# Mutations in a minibinder against DnaC

The target is DNA replication protein DnaC from an uncultured Blautia sp.

Target sequence: MVYDTAGHIFAQFEQQKFTREEEADDHVERVLNCDLLILDDLGSEMTTSFVQSALYQIVNTRQMERRSTIISTNLTPGELARRYTPQIASRIEGEYTLLPFAGEDIRKLKKERARGN

Starting binder sequence: QLSKEEIIKILKEILKIVLRKANPKPPEDKPLSEEEIEKYVKEFEDFLYPLLDNPKSPKEIAIALSEEMNELFKKNDLRFSPDEEFNVLIHLNQ

Computed backbone of the complex, before any changes:
Amino acid sequence: MVYDTAGHIFAQFEQQKFTREEEADDHVERVLNCDLLILDDLGSEMTTSFVQSALYQIVNTRQMERRSTIISTNLTPGELARRYTPQIASRIEGEYTLLPFAGEDIRKLKKERARGN
Amino acid sequence: QLSKEEIIKILKEILKIVLRKANPKPPEDKPLSEEEIEKYVKEFEDFLYPLLDNPKSPKEIAIALSEEMNELFKKNDLRFSPDEEFNVLIHLNQ
Repeated sequence: MVYDTAGHIFAQFEQQKFTREEEADDHVERVLNCDLLILDDLGSEMTTSFVQSALYQIVNTRQMERRSTIISTNLTPGELARRYTPQIASRIEGEYTLLPFAGEDIRKLKKERARGN
Repeated sequence: QLSKEEIIKILKEILKIVLRKANPKPPEDKPLSEEEIEKYVKEFEDFLYPLLDNPKSPKEIAIALSEEMNELFKKNDLRFSPDEEFNVLIHLNQ
């Protein structure tokens, strides 16, 4: 199991690309290849094209290798789609299950339960 | 493929993440301690084992988990801030 914040993960992927330090390589390898990744606080970082590319690599590689992933986020599904590439948003929508705990989606779920849905 | 015990471990980690974002209602408006989080996680296990007695889709698990966690919050006067957005996305290898 690997737990880390999105910002730190993306910083390590960036460091691997621009420096050849063994620590950054080891962290990136663990993030891509661990049986369970917890990527915490997605959306609190500064979004760049590099962040989008790193996230795409993580989501795509882990899905292809059939590894379990948990992502926590302060973003709505719509904000995820706008902030990151359409390819990332489509992959997450198709392969991930949403658990809303606060905000727009949980209010929608409570409304449906109130109507008997 | 994931075993029942592996799925339970994953769901417990999700609960810990959610509980770290939760606050008691005023006047105890402070983050839960790790001891308090572990206490809630242990109590929550009594829900998790029966939930997995039958095969369930990730969506069915997510709905049941969300419902039970809402009840845990209500019972213990826990909440998120009114304007807070918080979601968890799960990909389980099944």

All structures and outcomes here are computed predictions, and none has been tested by experiment.

## Trial 1: F86→S and N93→Y

With F86→S and N93→Y in the starting binder, predicted affinity falls sharply. F86, on the binder's strand, lies against target S72 and F101. Serine gives up that packing and the backbone hydrogen bond to target A102. In the binder's tail, Y93 stays beside target R66 but hydrogen bonds to the backbone of Q63 instead. The lost aromatic ring is a plausible cause, though the mutations are not tested separately. The starting design remains the template, the best design so far and the base for the next trial.

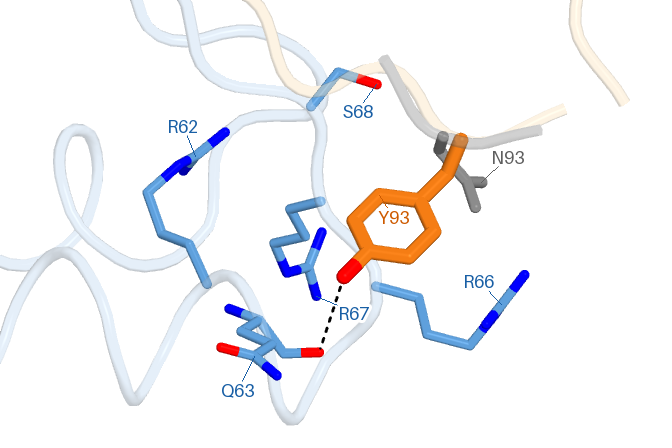
N93→Y near target Q63, R66, R67 and S68, with the old side chain gray, the new one orange and target residues blue. These views use one predicted model apiece and draw its polar contacts as dashes; a bond that most other predictions lack is treated as absent in the text.

## Trial 2: L89→R

L89→R is expected to give a weaker binder and is dropped. Leucine points from the strand into a hydrophobic group formed by target I71, I92, Y96 and L98. Arginine retains only the L98 contact and loses the backbone hydrogen bond to I71. A long, charged side chain probably cannot settle among these residues without disturbing the strand pairing.

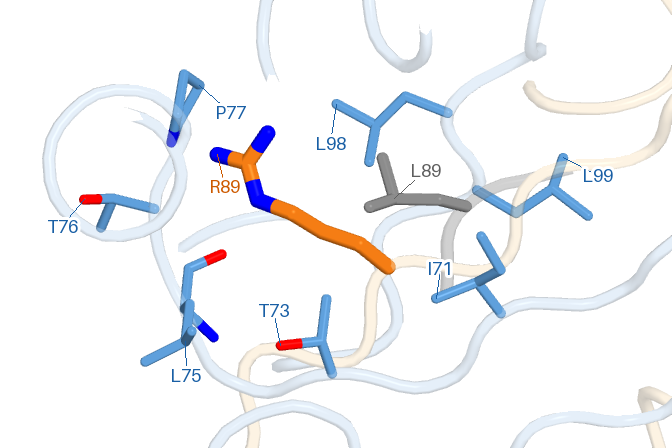
L89→R near target I71, T73 and L98, with the old binder laid onto the new pose.

## Trial 3: E85→Q

E85→Q is computed to be favorable. In the loop before the binder's strand, glutamate touches target N74, L75, T76 and G103 and hydrogen bonds to the E104 backbone, but its charge sits close to the acidic D105. Glutamine shifts toward target A102 and I106 and hydrogen bonds to K110. Relief of charge repulsion is a likely reason for the gain. Q85 enters the template.

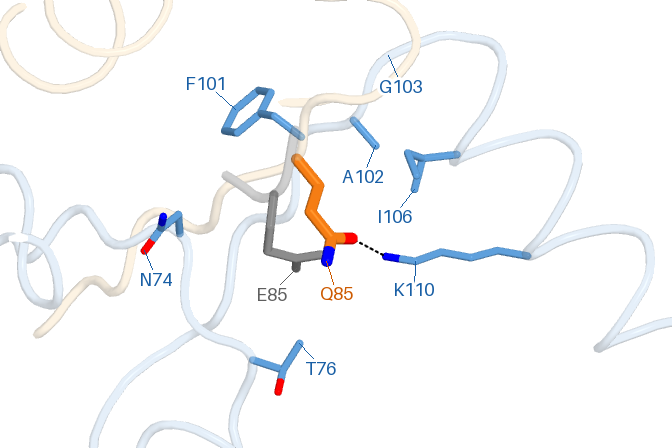
E85→Q with target N74, T76, A102, I106 and K110.

## Trial 4: V18→S and Q94→R

Together, V18→S and Q94→R are predicted to be very harmful. Valine in the binder's first helix rests against target F101, which the smaller, polar serine hardly reaches. At the binder's C-terminus, R94 adds a backbone hydrogen bond to target R66, although it also places like charges near each other. Lost hydrophobic cover on F101 may explain the result, but either mutation could contribute. Neither is kept.

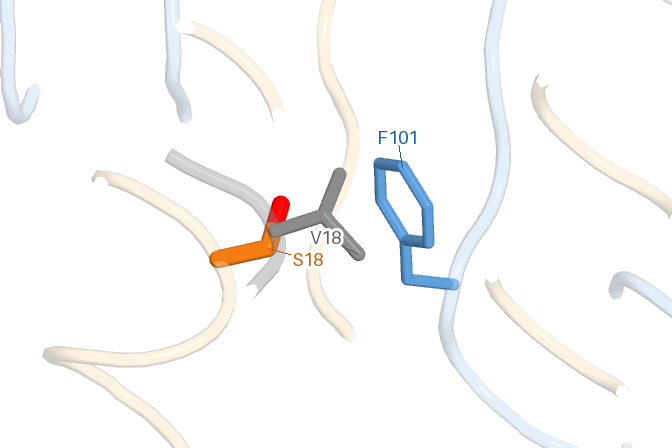
V18→S beside target F101.

## Trial 5: S66→W and I90→L

Predicted affinity rises with S66→W and I90→L. Serine in the binder's third helix has no lasting contact with the target. Tryptophan reaches across target L99, P100, F101, I106 and L109 and hydrogen bonds to the P100 backbone. On the strand, L90 preserves the backbone bond to target T97 but loses isoleucine's contact with L99. Binder Q85 also returns toward target N74, T76 and E104. The newly covered hydrophobic surface is an appealing explanation, but the gain belongs to the pair, and both join the template.

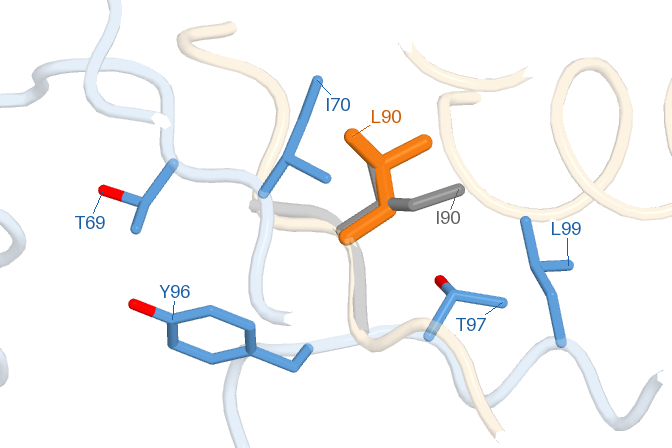
I90→L with target I70, T97 and L99.

## Trial 6: V88→W and H91→L

The design carrying V88→W and H91→L is expected to be a much weaker binder and is discarded. In the template, V88 pairs its backbone with target L99 and touches F101, while H91 pairs with T69 and lies against E95 and Y96. The mutant cannot be placed reliably on the target, so its contacts are unknown. Tryptophan may be too bulky for the middle of the strand.

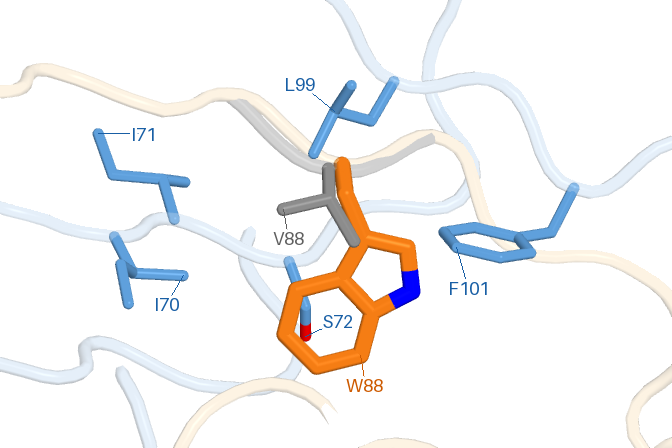
V88→W with target I70, S72, L99 and F101.

## Trial 7: I14→F and L65→R

I14→F with L65→R is computed to be strongly unfavorable. Isoleucine in the first helix sits between target I70 and L99, whereas phenylalanine leaves I70 for L99 and F101. Binder position 65, in the third helix, has no persistent target contact with either side chain. The ring may fit poorly, or arginine may disrupt the binder's own packing, and this trial cannot separate the two. The template stands.

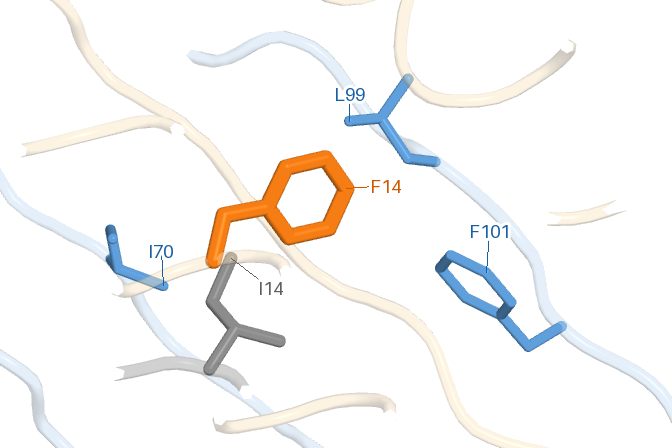
I14→F with target I70, L99 and F101.

## Trial 8: E84→Q

E84→Q is predicted to be harmless, with no real gain, so it is not adopted. This loop residue holds target G103 through a hydrogen bond between backbones. Glutamine preserves it and adds a contact with target A102. The negative charge seems dispensable here.

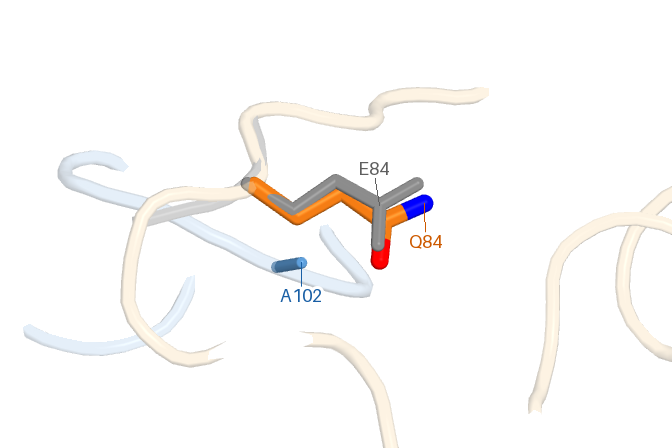
E84→Q beside target A102.

## Trial 9: E13→D

Predicted affinity falls with E13→D. From the first helix, glutamate reaches target M1 and I38, but the shorter aspartate reaches only I38. Since the charge is the same, the loss plausibly reflects reduced reach or aspartate's poorer fit in helices. New contacts elsewhere, including binder E67 with target R113, do not make up for it, and E13 stays.

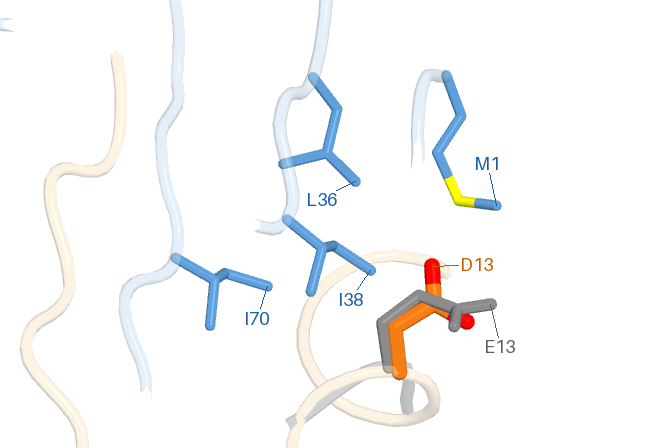
E13→D with target M1, L36 and I38.

## Trial 10: E84→R and L90→E

Combining E84→R and L90→E is expected to make a far weaker binder. R84 loses the backbone bond to target G103 and only grazes that region, while neighboring binder Q85 lets go of target N74, T76 and E104. E90 still pairs with target T97 but brings a charge near the hydrophobic I70 and L99. Either the disturbed loop or that charge could be responsible, and both mutations are rejected.

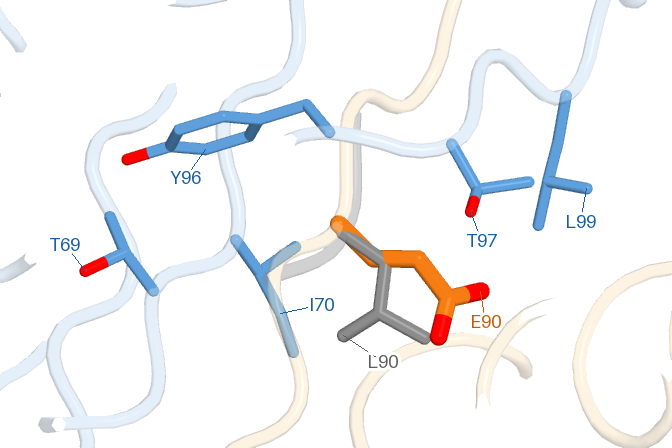
L90→E with target I70, T97 and L99.

## Trial 11: H91→L

On its own, H91→L leaves predicted affinity essentially unchanged. Leucine loses histidine's hydrogen bond to the target R67 backbone, keeps the pairing with T69 and the contacts with E95 and Y96, and adds Q63. This end of the strand appears tolerant, which points to V88→W as the likely problem in trial 6. The template retains H91.

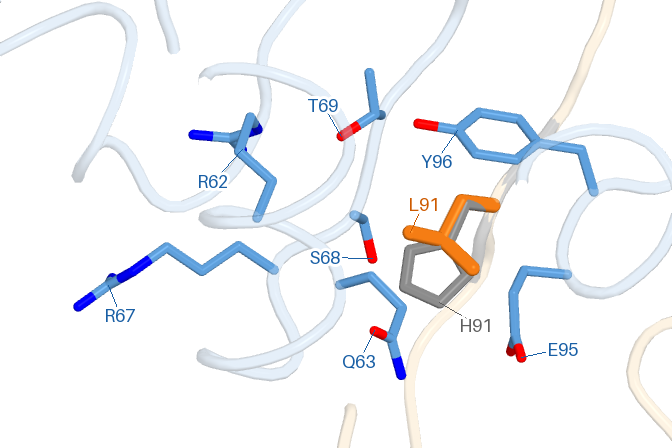
H91→L with target Q63, R67, T69, E95 and Y96.

## Trial 12: V18→Y

V18→Y is computed to be highly unfavorable and is not kept. Tyrosine trades valine's contact with target F101 for a hydrogen bond to the L99 backbone. Binder I17 also loses target I38, and binder W66 loses its bond to P100, suggesting that the ring pushes the helices out of place. Alongside the serine variant, this suggests that position 18 needs a compact hydrophobic side chain.

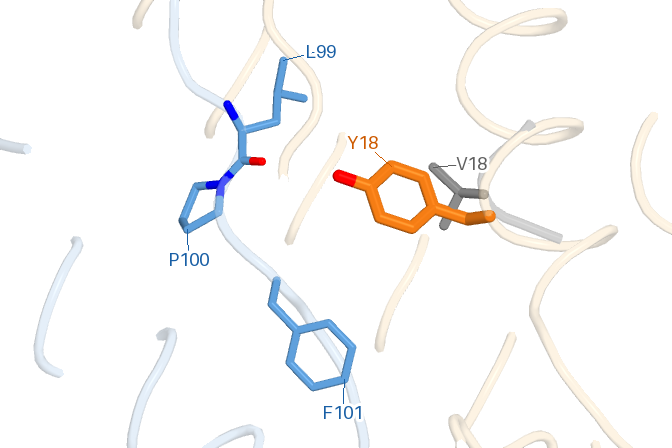
V18→Y with target L99, P100 and F101.

## Trial 13: F80→L and N87→S

The pair F80→L and N87→S is predicted to be harmful. In the binder's loop, L80 still touches target F101 but no longer A102. On the strand, S87 keeps the backbone pairing with target T73 but loses asparagine's contact with L98 and its hydrogen bonds to L75 and D105. Both side chains shrink and give up contacts, so either could account for the decline. The template is unchanged.

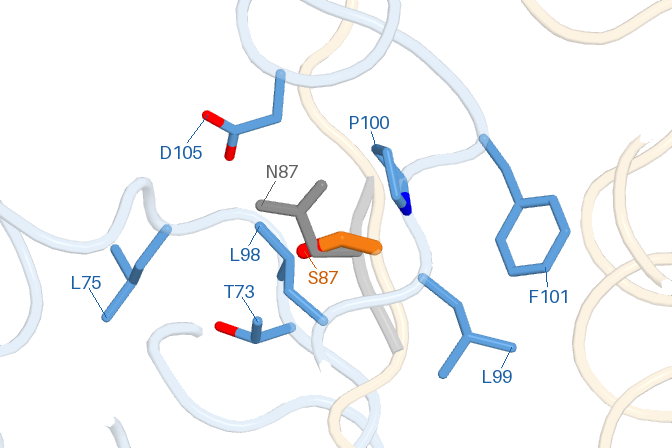
N87→S with target T73, L75, L98 and D105.

## Trial 14: V18→Y and L65→F

With V18→Y and L65→F, predicted affinity drops steeply. F65 gains a contact with target L99 that leucine lacks, but Y18 only brushes L99, P100 and A102 and does not replace valine on F101. Binder I17 and W66 lose the same contacts as in trial 12. Phenylalanine does not rescue the tyrosine, and neither is carried forward.

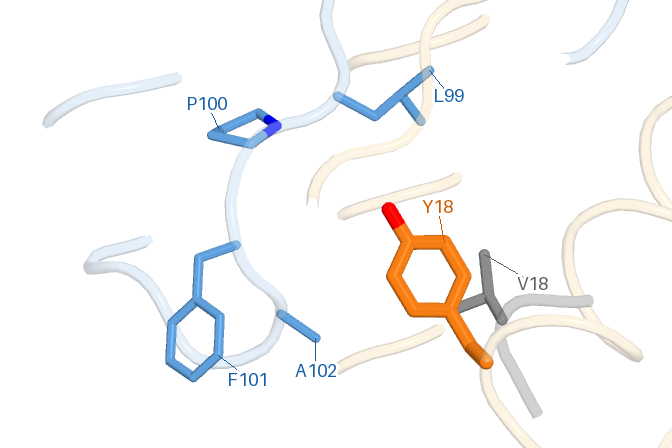
V18→Y with target L99, P100, F101 and A102.

## Trial 15: K9→F

K9→F is computed to be neutral. Lysine in the first helix scarcely meets target M1, while phenylalanine lies against both M1 and L36. The added contact brings no evident benefit, perhaps because it is at the rim of the interface, and K9 stays.

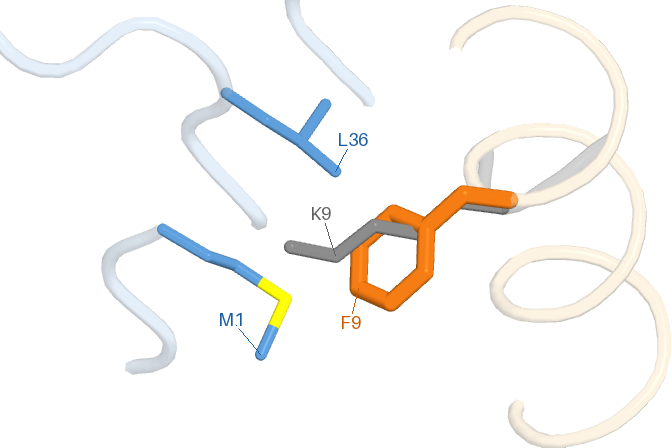
K9→F with target M1 and L36.

## Trial 16: I17→K

I17→K is expected to produce a much weaker binder. Isoleucine in the first helix covers target I38. Lysine turns away from it to form salt bridges with target D40 and D41, and binder E13 loses target M1. Exposed salt bridges compete with water and probably cannot repay the lost hydrophobic packing. The template keeps I17.

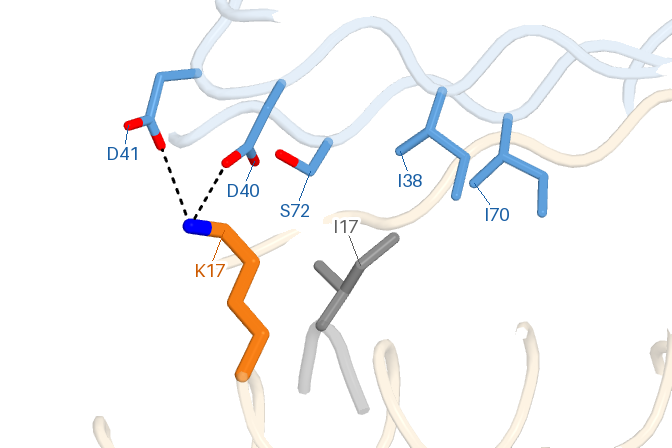
I17→K with target I38, D40 and D41.

## Trial 17: M69→I and N93→P

M69→I and N93→P are together predicted to be helpful. In the third helix, isoleucine maintains methionine's contact with target F101. In the tail, proline gives up asparagine's hydrogen bonds but lies along target R66, R67 and S68. These contacts do not clearly explain the gain, although both new side chains are less flexible and may lower the cost of ordering the interface. Both enter the template.

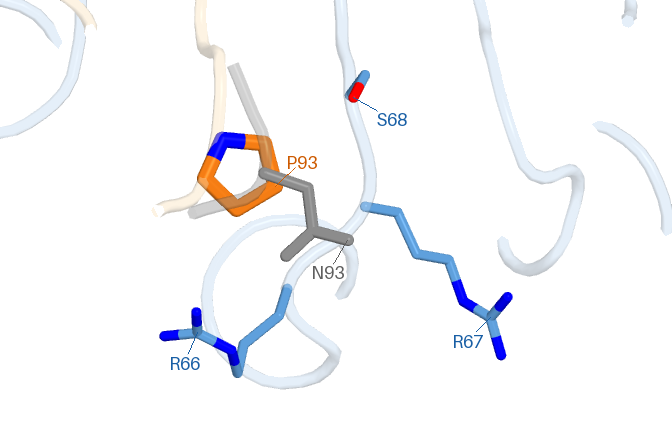
N93→P with target R66, R67 and S68.

## Trial 18: W66→R and H91→L

Predicted affinity holds about level with W66→R and H91→L, so the template stands. The binder's new arginine keeps tryptophan's contacts with target L99, P100 and F101, including the P100 hydrogen bond, but loses I106, L109 and R113. L91 behaves much as in trial 11. Since H91→L alone is neutral there, position 66 seems to need reach to the target's strand more than an aromatic ring.

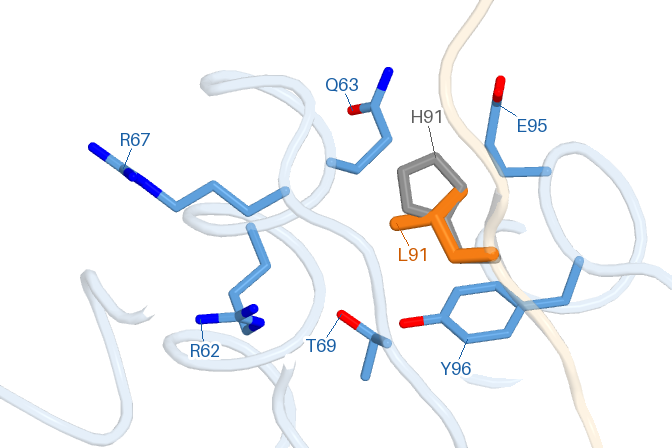
H91→L with target Q63, T69, E95 and Y96.

## Trial 19: E84→Q and N87→Q

E84→Q with N87→Q is predicted to be harmless but no better, and neither is adopted. Q84 again preserves the backbone bond to target G103. Q87 loses the hydrogen bond to target D105 but keeps those to T73 and L75, stays against L98 and adds P77. Unlike serine, the longer amide appears able to do most of asparagine's work.

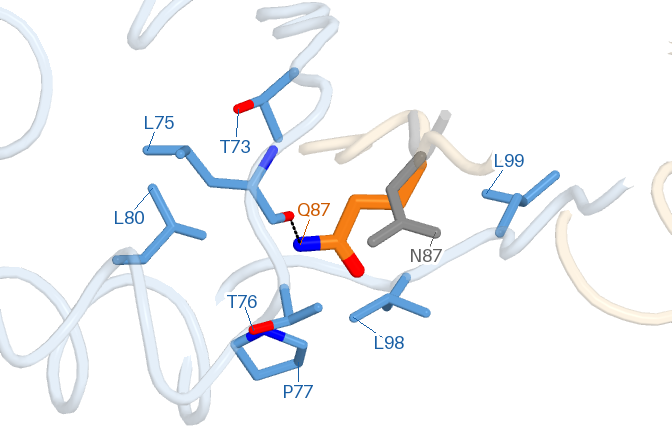
N87→Q with target T73, L75, P77 and L98.

## The final design

The best design is the template from trial 17, carrying S66→W, M69→I, E85→Q, I90→L and N93→P. It is expected to be a much stronger binder than the starting design, and its interface is modelled with confidence.

Final binder sequence: QLSKEEIIKILKEILKIVLRKANPKPPEDKPLSEEEIEKYVKEFEDFLYPLLDNPKSPKEIAIALWEEINELFKKNDLRFSPDEQFNVLLHLPQ

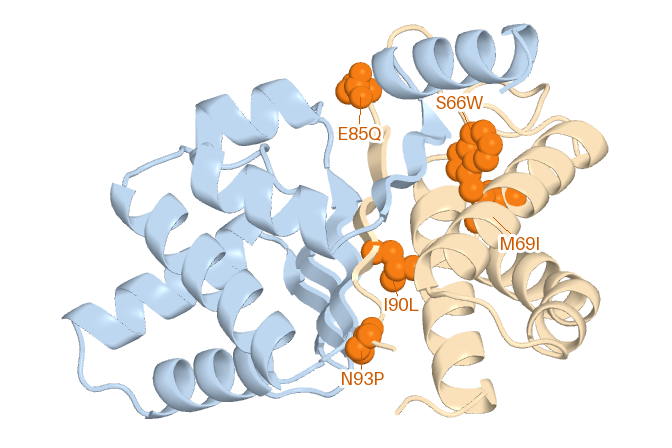
The final complex, with the target pale blue, the binder pale orange and side chains that differ from the start as orange spheres.

## What this target wants from a binder

The predictions favor a binder strand, residues 86 to 91, whose backbone pairs with target T69 to T73 on one side and T97 to A102 on the other. Leucine at binder position 89 suits the hydrophobic group around target I71, I92, Y96 and L98, where arginine is unfavorable. Evidence from paired mutations also supports an aromatic ring at 86, an amide at 87, a small hydrophobic residue at 88 and an uncharged one at 90.

They also favor close hydrophobic cover of target I38, I70, L99 and F101, supplied by binder I14, I17, V18, I69 and F80. Position 17 is best left nonpolar and 18 compact, while glutamate is preferred to aspartate at 13. A long side chain at 66, tryptophan or arginine, can reach target P100.

Near target D105, neutral glutamine is favored over glutamate at binder position 85, and proline is well accommodated at 93. Positions 9 and 91 tolerate hydrophobic replacements, and 84 tolerates glutamine, all without predicted gain. The changes to avoid are bulky rings in close-fitting sites, charges in place of hydrophobic contacts and anything that loosens the strand pairing.